Researcher: The target is an ArsR family transcriptional regulator from Phenylobacterium sp.

Target sequence: MTEDATGALGPPDPPDKSRLAARISADYLLRSLKMIGELANGELLTGLVNLALVQANVSHLDRVSSGFDSLDSPPPDEVRRPVSILALSANLGLPYETTRRHVAKMVETGQCVRVKGGVIAPTAAVADPRRSEMLEVNLTNLRRLYRNLRAAGISLD

Starting minibinder: GILPYEHLLKVVEETKNASLEDLEDVYNDLLIFRKSLGDYTPKQRREFLSVIPIFERLVAEKRRQS

This is the structural model for those sequences.
Amino acid sequence: MTEDATGALGPPDPPDKSRLAARISADYLLRSLKMIGELANGELLTGLVNLALVQANVSHLDRVSSGFDSLDSPPPDEVRRPVSILALSANLGLPYETTRRHVAKMVETGQCVRVKGGVIAPTAAVADPRRSEMLEVNLTNLRRLYRNLRAAGISLD
Amino acid sequence: GILPYEHLLKVVEETKNASLEDLEDVYNDLLIFRKSLGDYTPKQRREFLSVIPIFERLVAEKRRQS
Repeated sequence: MTEDATGALGPPDPPDKSRLAARISADYLLRSLKMIGELANGELLTGLVNLALVQANVSHLDRVSSGFDSLDSPPPDEVRRPVSILALSANLGLPYETTRRHVAKMVETGQCVRVKGGVIAPTAAVADPRRSEMLEVNLTNLRRLYRNLRAAGISLD
Repeated sequence: GILPYEHLLKVVEETKNASLEDLEDVYNDLLIFRKSLGDYTPKQRREFLSVIPIFERLVAEKRRQS
């Protein structure tokens, strides 16, 4: 491919579709929040704290493929790092006491355990069949998001 | 990760009248984080360390009340 002196510029900027993109992405976000709330039996804030906790336990894996990418290969307990309630509250932008109370409930129901350095969600709790179904639905929703953005002419390249 | 100073100040306000258990939990979290300040700038390090004596006083005061 070559550029000539009269057409050396890249393609023109796409039309501003910021509101359409927001509407399309909001659909994905709201579907995700519904699933998170359903997994937490209607307690959306607890569901969000749980998601953030699970993510923090394995956040060191996000930048390197570790072989724990498929539905059947959850990260094992051995790779999970604890997260403190202080760090978790900072990550979520929630008050410390609110975060602590939700974590305490999760400890009481077996969704996480206290260890030196904070809390960990055990792989057995994370590998719950309801969460596995949610992961499949999430991938479907991601594909819907991608297709809708492409159909709207919104490039992410 | 780095604990933002603004968040630490909010935690002080939220917990200054908290139970001894809550105050001790925050204090212990701070002591754990103190071991991991390598990625902090000098300003961030000073800000973090300035919060520790605040919680030491709060814990000591609450212990005297119980």

Modeller: All structures and outcomes here come from comparing computed predictions of the complex, not from measurements.

Researcher: The first variant is L3I. In the binder's opening loop, L3 rests against target L86 and A87. What does isoleucine do?

Modeller: It is predicted to bind better, and this variant becomes the current lead. I3 keeps target L86 and touches A90 in place of A87, while binder V11 and D29 stop packing against L86. The branched side chain probably fits this nonpolar patch more snugly.

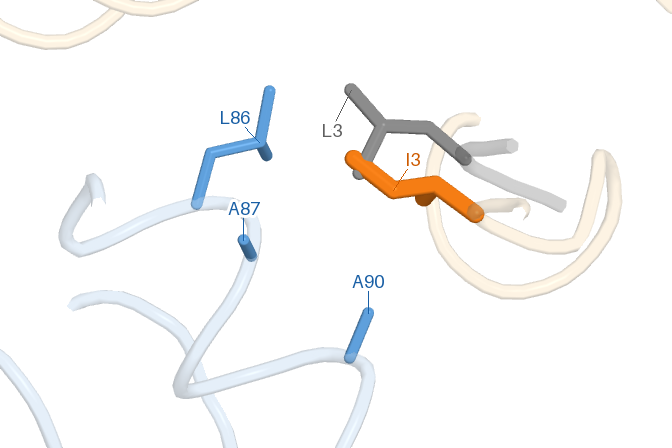
L3I beside target L86, A87 and A90, with the old side chain gray, the new one orange and target residues blue. Each close-up shows one of several predicted models, with close polar atoms joined by dashes; the discussion ignores those that don't recur across predictions.

Researcher: Binder H7, in helix 1, hydrogen-bonds to target S89 and lies against S89 and A90. How does H7L fare?

Modeller: It is a poorer predicted binder. The variant cannot be placed reliably on the target, so there are no new contacts to interpret. Hydrophobic character alone apparently does not replace histidine.

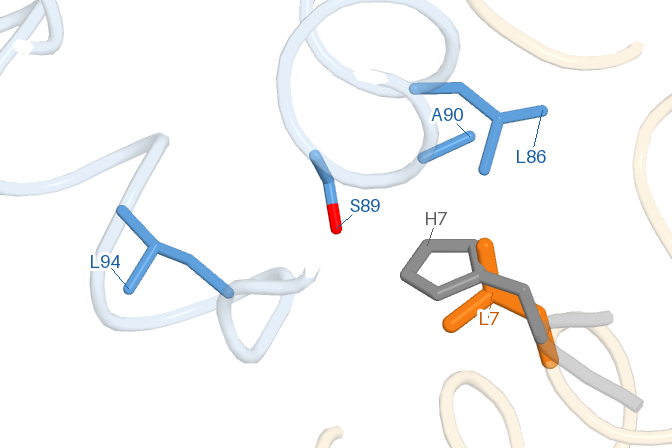
H7L with target L86, S89, A90 and L94.

Researcher: And H7E, putting an acid where histidine meets target S89 and A90?

Modeller: The modelled interaction gets weaker. E7 finds no lasting contact, binder L8 loses its packing against target L86, and binder E14 its packing against target Y96. A flexible carboxylate may prefer water to the surface the ring covers.

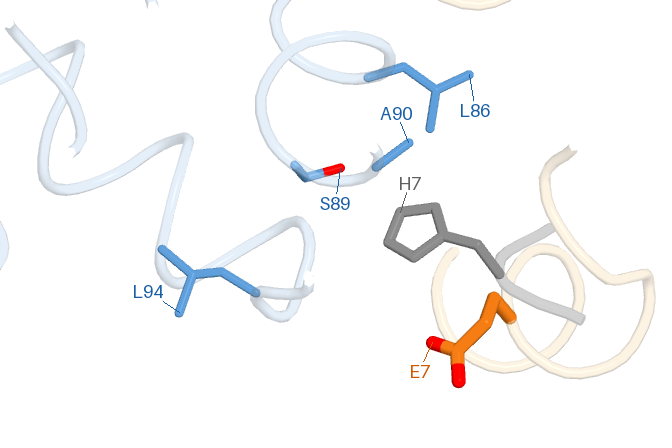
H7E near target L86, S89, A90 and L94.

Researcher: What about the opposite charge at that same site, H7R?

Modeller: It is predicted to bind worse. R7 hydrogen-bonds to target S89 and the backbone of L94, but no longer nestles against S89 and A90, and binder L8 and E14 lose the same packing as with glutamate. Hydrogen bonds seem insufficient to make up for the ring's fit.

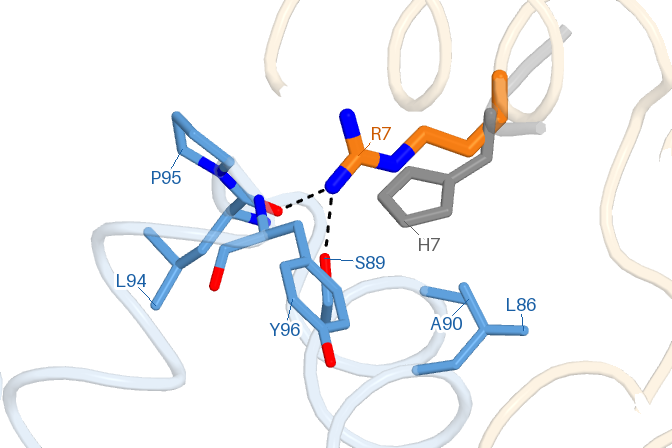
H7R among target S89, A90, L94, P95 and Y96.

Researcher: Further along helix 1, binder V11 touches target Y96. What happens with V11G?

Modeller: It is predicted to destabilize the complex greatly, and no dependable binding arrangement emerges. Glycine removes the side chain that meets the tyrosine and also tends to loosen helices. Either effect could be responsible.

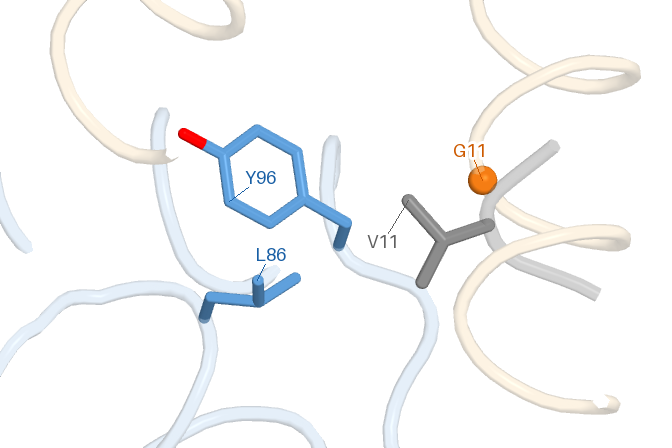
V11G with target L86 and Y96.

Researcher: In the current lead, L8 of helix 1 leans on target L86. What does L8Y give?

Modeller: The substitution is computed to be unfavorable. Y8 still touches target L86, so the contacts do not explain the result. Possibly the larger, more polar tyrosine fits less comfortably there.

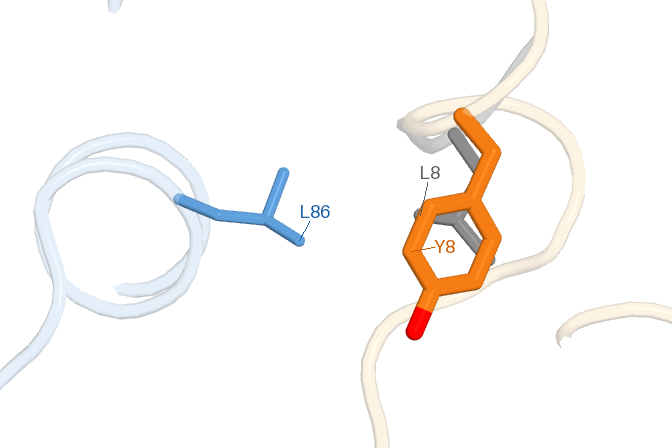
L8Y next to target L86.

Researcher: In helix 2, binder D29 hydrogen-bonds to target Y96 and sits against it. How does D29M compare?

Modeller: It is predicted to bind worse. M29 lies against target S84 and G117 instead. Binder V11 regains target L86, but binder I3, I32 and F33 lose their respective contacts with target A90, G117 and A87. Methionine cannot replace the carboxylate's hydrogen bond, and its length may shift the binder.

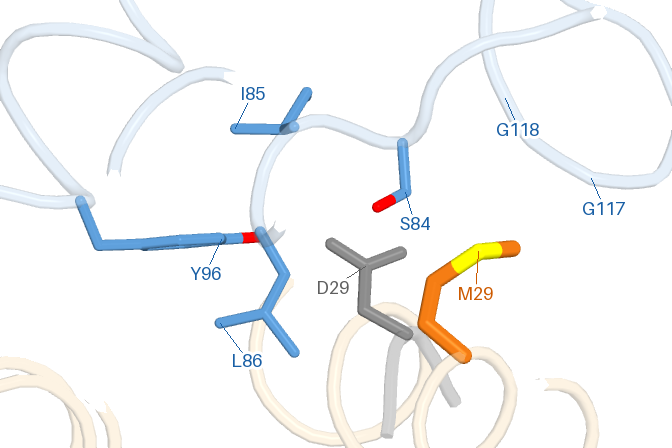
D29M among target S84, L86, Y96 and G117.

Researcher: Binder D25, also in helix 2, forms a salt bridge with target R100. What is the effect of D25A?

Modeller: Predicted binding is about the same, and the current lead keeps D25. A25 makes a packing contact with target R100. That may offset the lost charge pair, or the bridge may contribute little, as is common when water competes for the charges.

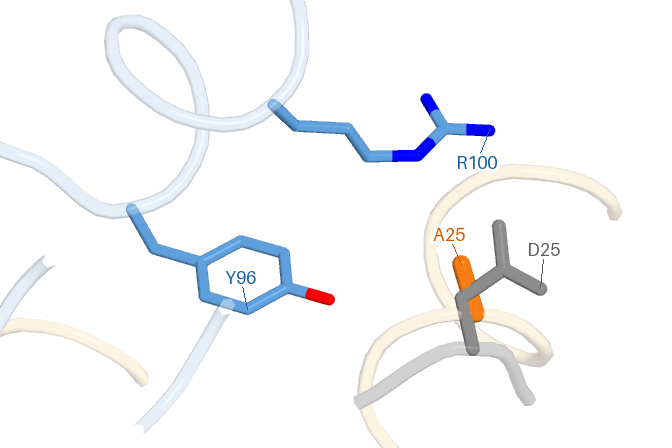
D25A with target Y96 and R100.

Researcher: Back in the loop, binder I3 contacts target L86 and A90. What about I3S?

Modeller: The modelled interaction gets much weaker, and the binder's position becomes uncertain. Serine is small and polar. Taken with leucine and isoleucine, this suggests that the patch needs a substantial nonpolar side chain to cover it.

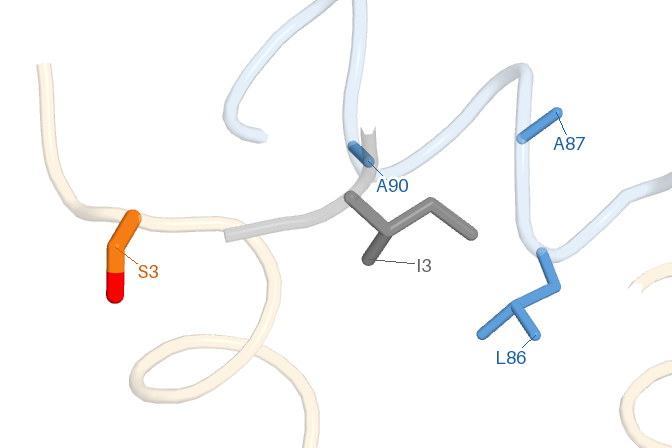
I3S, overlaid on the earlier design's pose, with target L86, A87 and A90.

Researcher: Its loop neighbor, binder P4, only grazes target A90. How does P4L come out?

Modeller: It is a far poorer predicted binder, with no trustworthy placement on the target. So faint a contact hardly accounts for that. Proline restricts the backbone, and may hold the loop in the shape that presents I3.

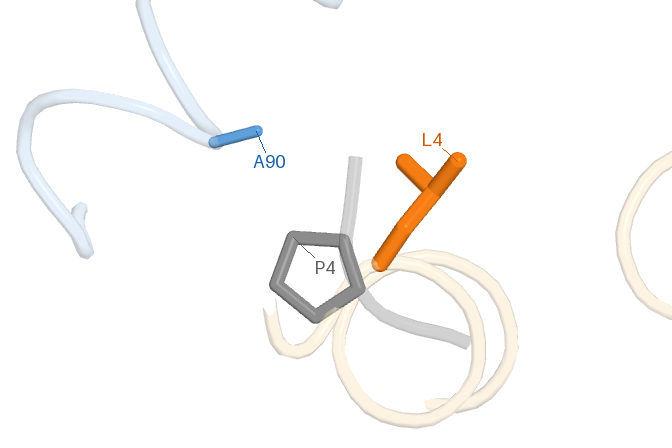
P4L beside target A90.

Researcher: Binder V26, in helix 2, sits against target Y96. What does V26E do?

Modeller: It is predicted to destabilize the complex, and how this variant would dock is unclear. A compact nonpolar side chain probably suits the space beside the tyrosine, whereas glutamate is longer and carries a charge that is costly to bury.

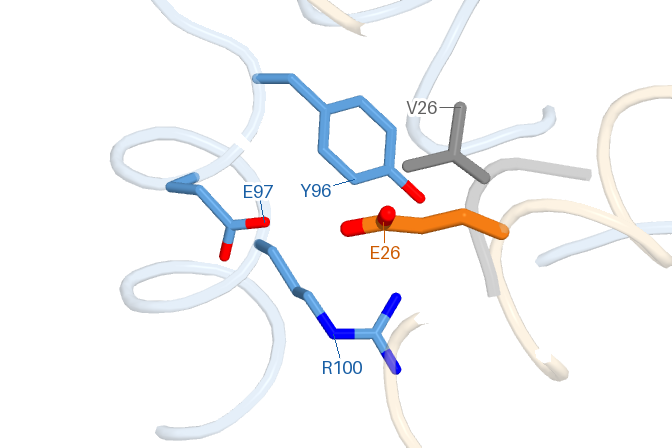
V26E near target Y96, E97 and R100.

Researcher: One helical turn earlier, binder D22 forms a salt bridge with target R100 and touches the similarly charged E97. What about D22V?

Modeller: It is predicted to bind far better, so the current lead now carries L3I/D22V. V22 tucks against target Y96, E97 and R100. Binder E21 gains a salt bridge to R100, while binder D29 gains contact with target S84 and a hydrogen bond to the L86 backbone. Valine likely relieves repulsion between the acids while adding nonpolar packing, though these effects cannot be separated.

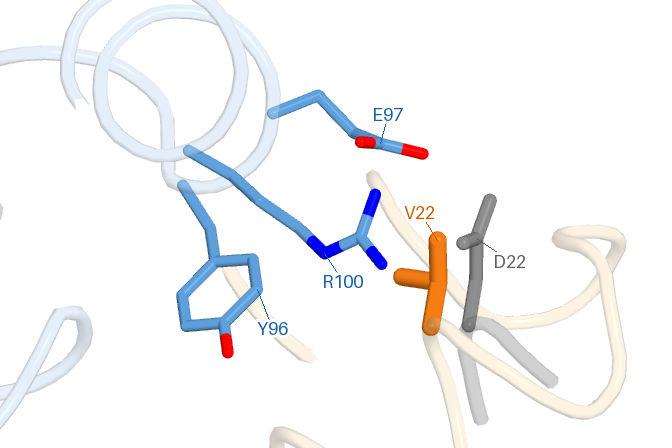
D22V with target Y96, E97 and R100.

Researcher: Then what does E21P do, replacing the helix 2 glutamate now paired with target R100?

Modeller: The modelled interaction is essentially unchanged, and E21 stays. P21 only brushes target R100, and binder V22 loses contact with target Y96. This salt bridge also appears dispensable. Proline may be tolerated because the position is near the start of the helix.

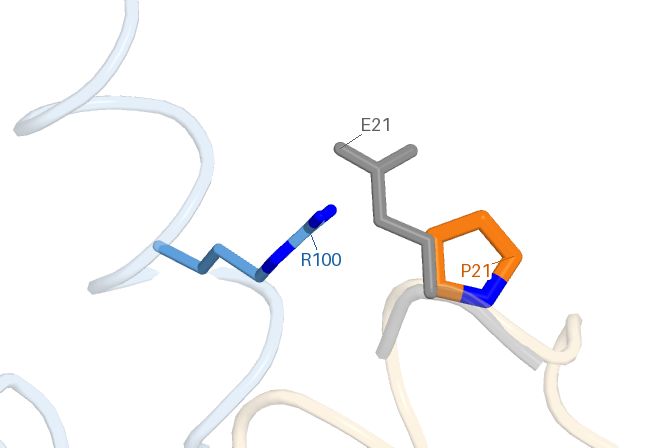
E21P next to target R100.

Researcher: In the current lead, binder H7 lies against target S89 and A90, hydrogen-bonding to S89 and the A90 backbone. How does H7F compare?

Modeller: It is computed to be roughly neutral, so H7 remains. F7 covers target S89, A90 and G93 without hydrogen bonds. Binder E21 adds packing against target R100, while binder L8 and V22 lose target L86 and Y96, respectively. Since phenylalanine matches histidine where leucine does not, a flat ring may be what matters.

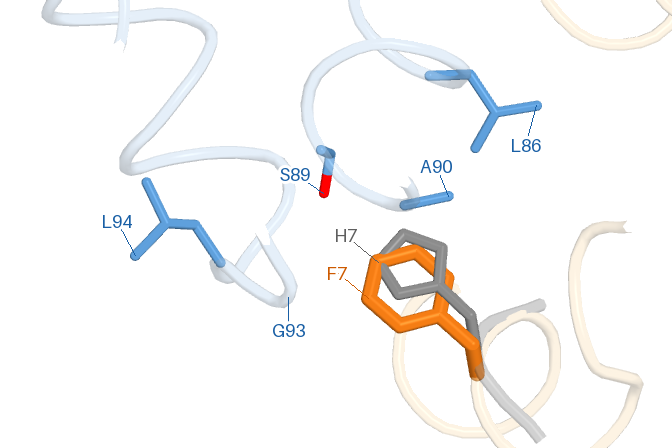
H7F among target S89, A90, G93 and L94.

Researcher: What about phenylalanine in place of the binder valine that meets target Y96, V26F?

Modeller: That is computed to be strongly unfavorable. F26 reaches target L86 and Y96, with a backbone hydrogen bond to Y96, and binder E21 gains packing against target R100. However, binder V22 loses target E97 and binder L30 loses target L86. The bulky ring probably displaces its neighbors. As with V26E, the site seems to prefer something compact.

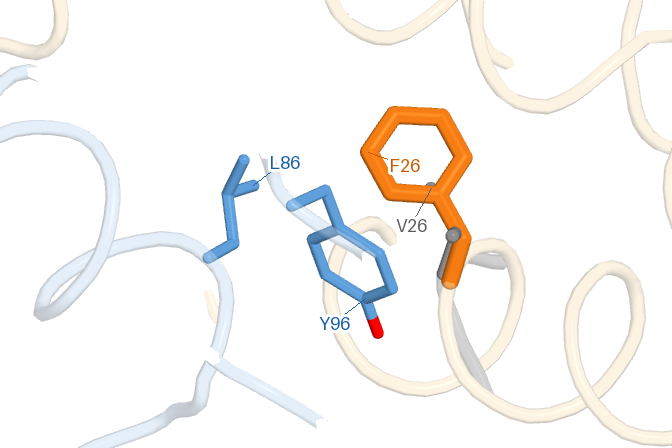
V26F beside target L86 and Y96.

Researcher: Binder E14, in helix 1, touches target P95 and hydrogen-bonds to the Y96 backbone. What follows from E14S?

Modeller: It is predicted to bind about equally well, and the current lead retains E14. S14 has no persistent contact with the target. Glutamate's contacts may only just repay the cost of immobilizing a long, charged side chain.

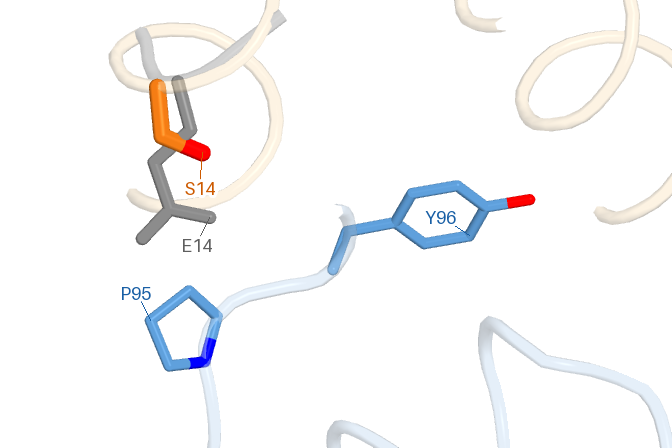
E14S with target P95 and Y96.

Researcher: And H7K, where the binder's histidine packs and hydrogen-bonds at target S89 and A90?

Modeller: It is a poorer predicted binder. K7 still touches both residues and hydrogen-bonds to S89, but its backbone partner becomes target L94 instead of A90. Binder E21 gains packing against target R100, and binder L8 loses target L86. Such similar contacts explain little, although a flexible chain may fill the site less well than a rigid ring.

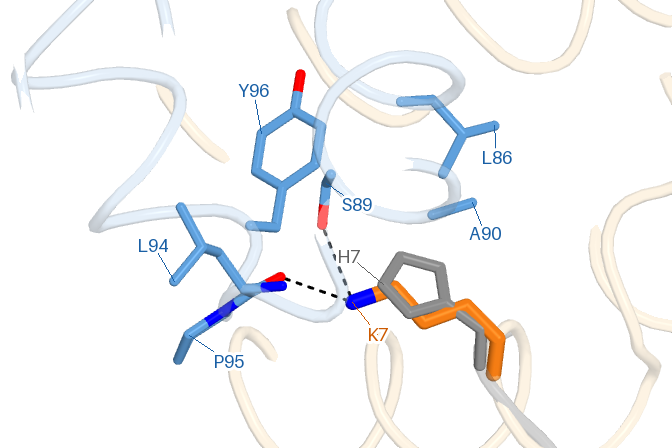
H7K among target S89, A90, L94, P95 and Y96.

Researcher: Which design comes out best overall?

Modeller: The L3I/D22V variant, which is predicted to bind far better than the start and has a confidently modelled interface.

Final sequence: GIIPYEHLLKVVEETKNASLEVLEDVYNDLLIFRKSLGDYTPKQRREFLSVIPIFERLVAEKRRQS

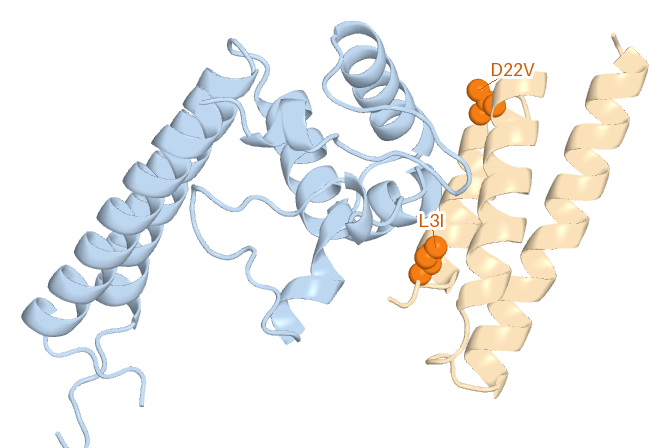
The whole final complex, with the target pale blue, the binder pale orange and the L3I/D22V side chains as orange spheres.

Researcher: What does this target want from a binder?

Modeller: The predictions favor closely fitting side chains on two neighboring surfaces. Around target L86, S89 and A90, they favor isoleucine at binder position 3, proline at 4, a ring such as histidine or phenylalanine at 7, and leucine over tyrosine at 8. Around target Y96, E97 and R100, they favor compact valines at binder positions 11, 22 and 26. Between these surfaces, binder D29 supplies hydrogen bonds and is preferred to methionine. Binder L30, I32 and F33 also touch the target, but no variant tests them.

The polar contacts of binder E14, E21 and D25 can each be given up singly at little predicted cost. The predictions disfavor an acid at binder position 22 beside target E97, leucine or a flexible charged residue at 7, and charge at 26. The largest computed penalties come from shrinking I3 or V11, exchanging P4 for leucine, and crowding position 26 with an aromatic ring.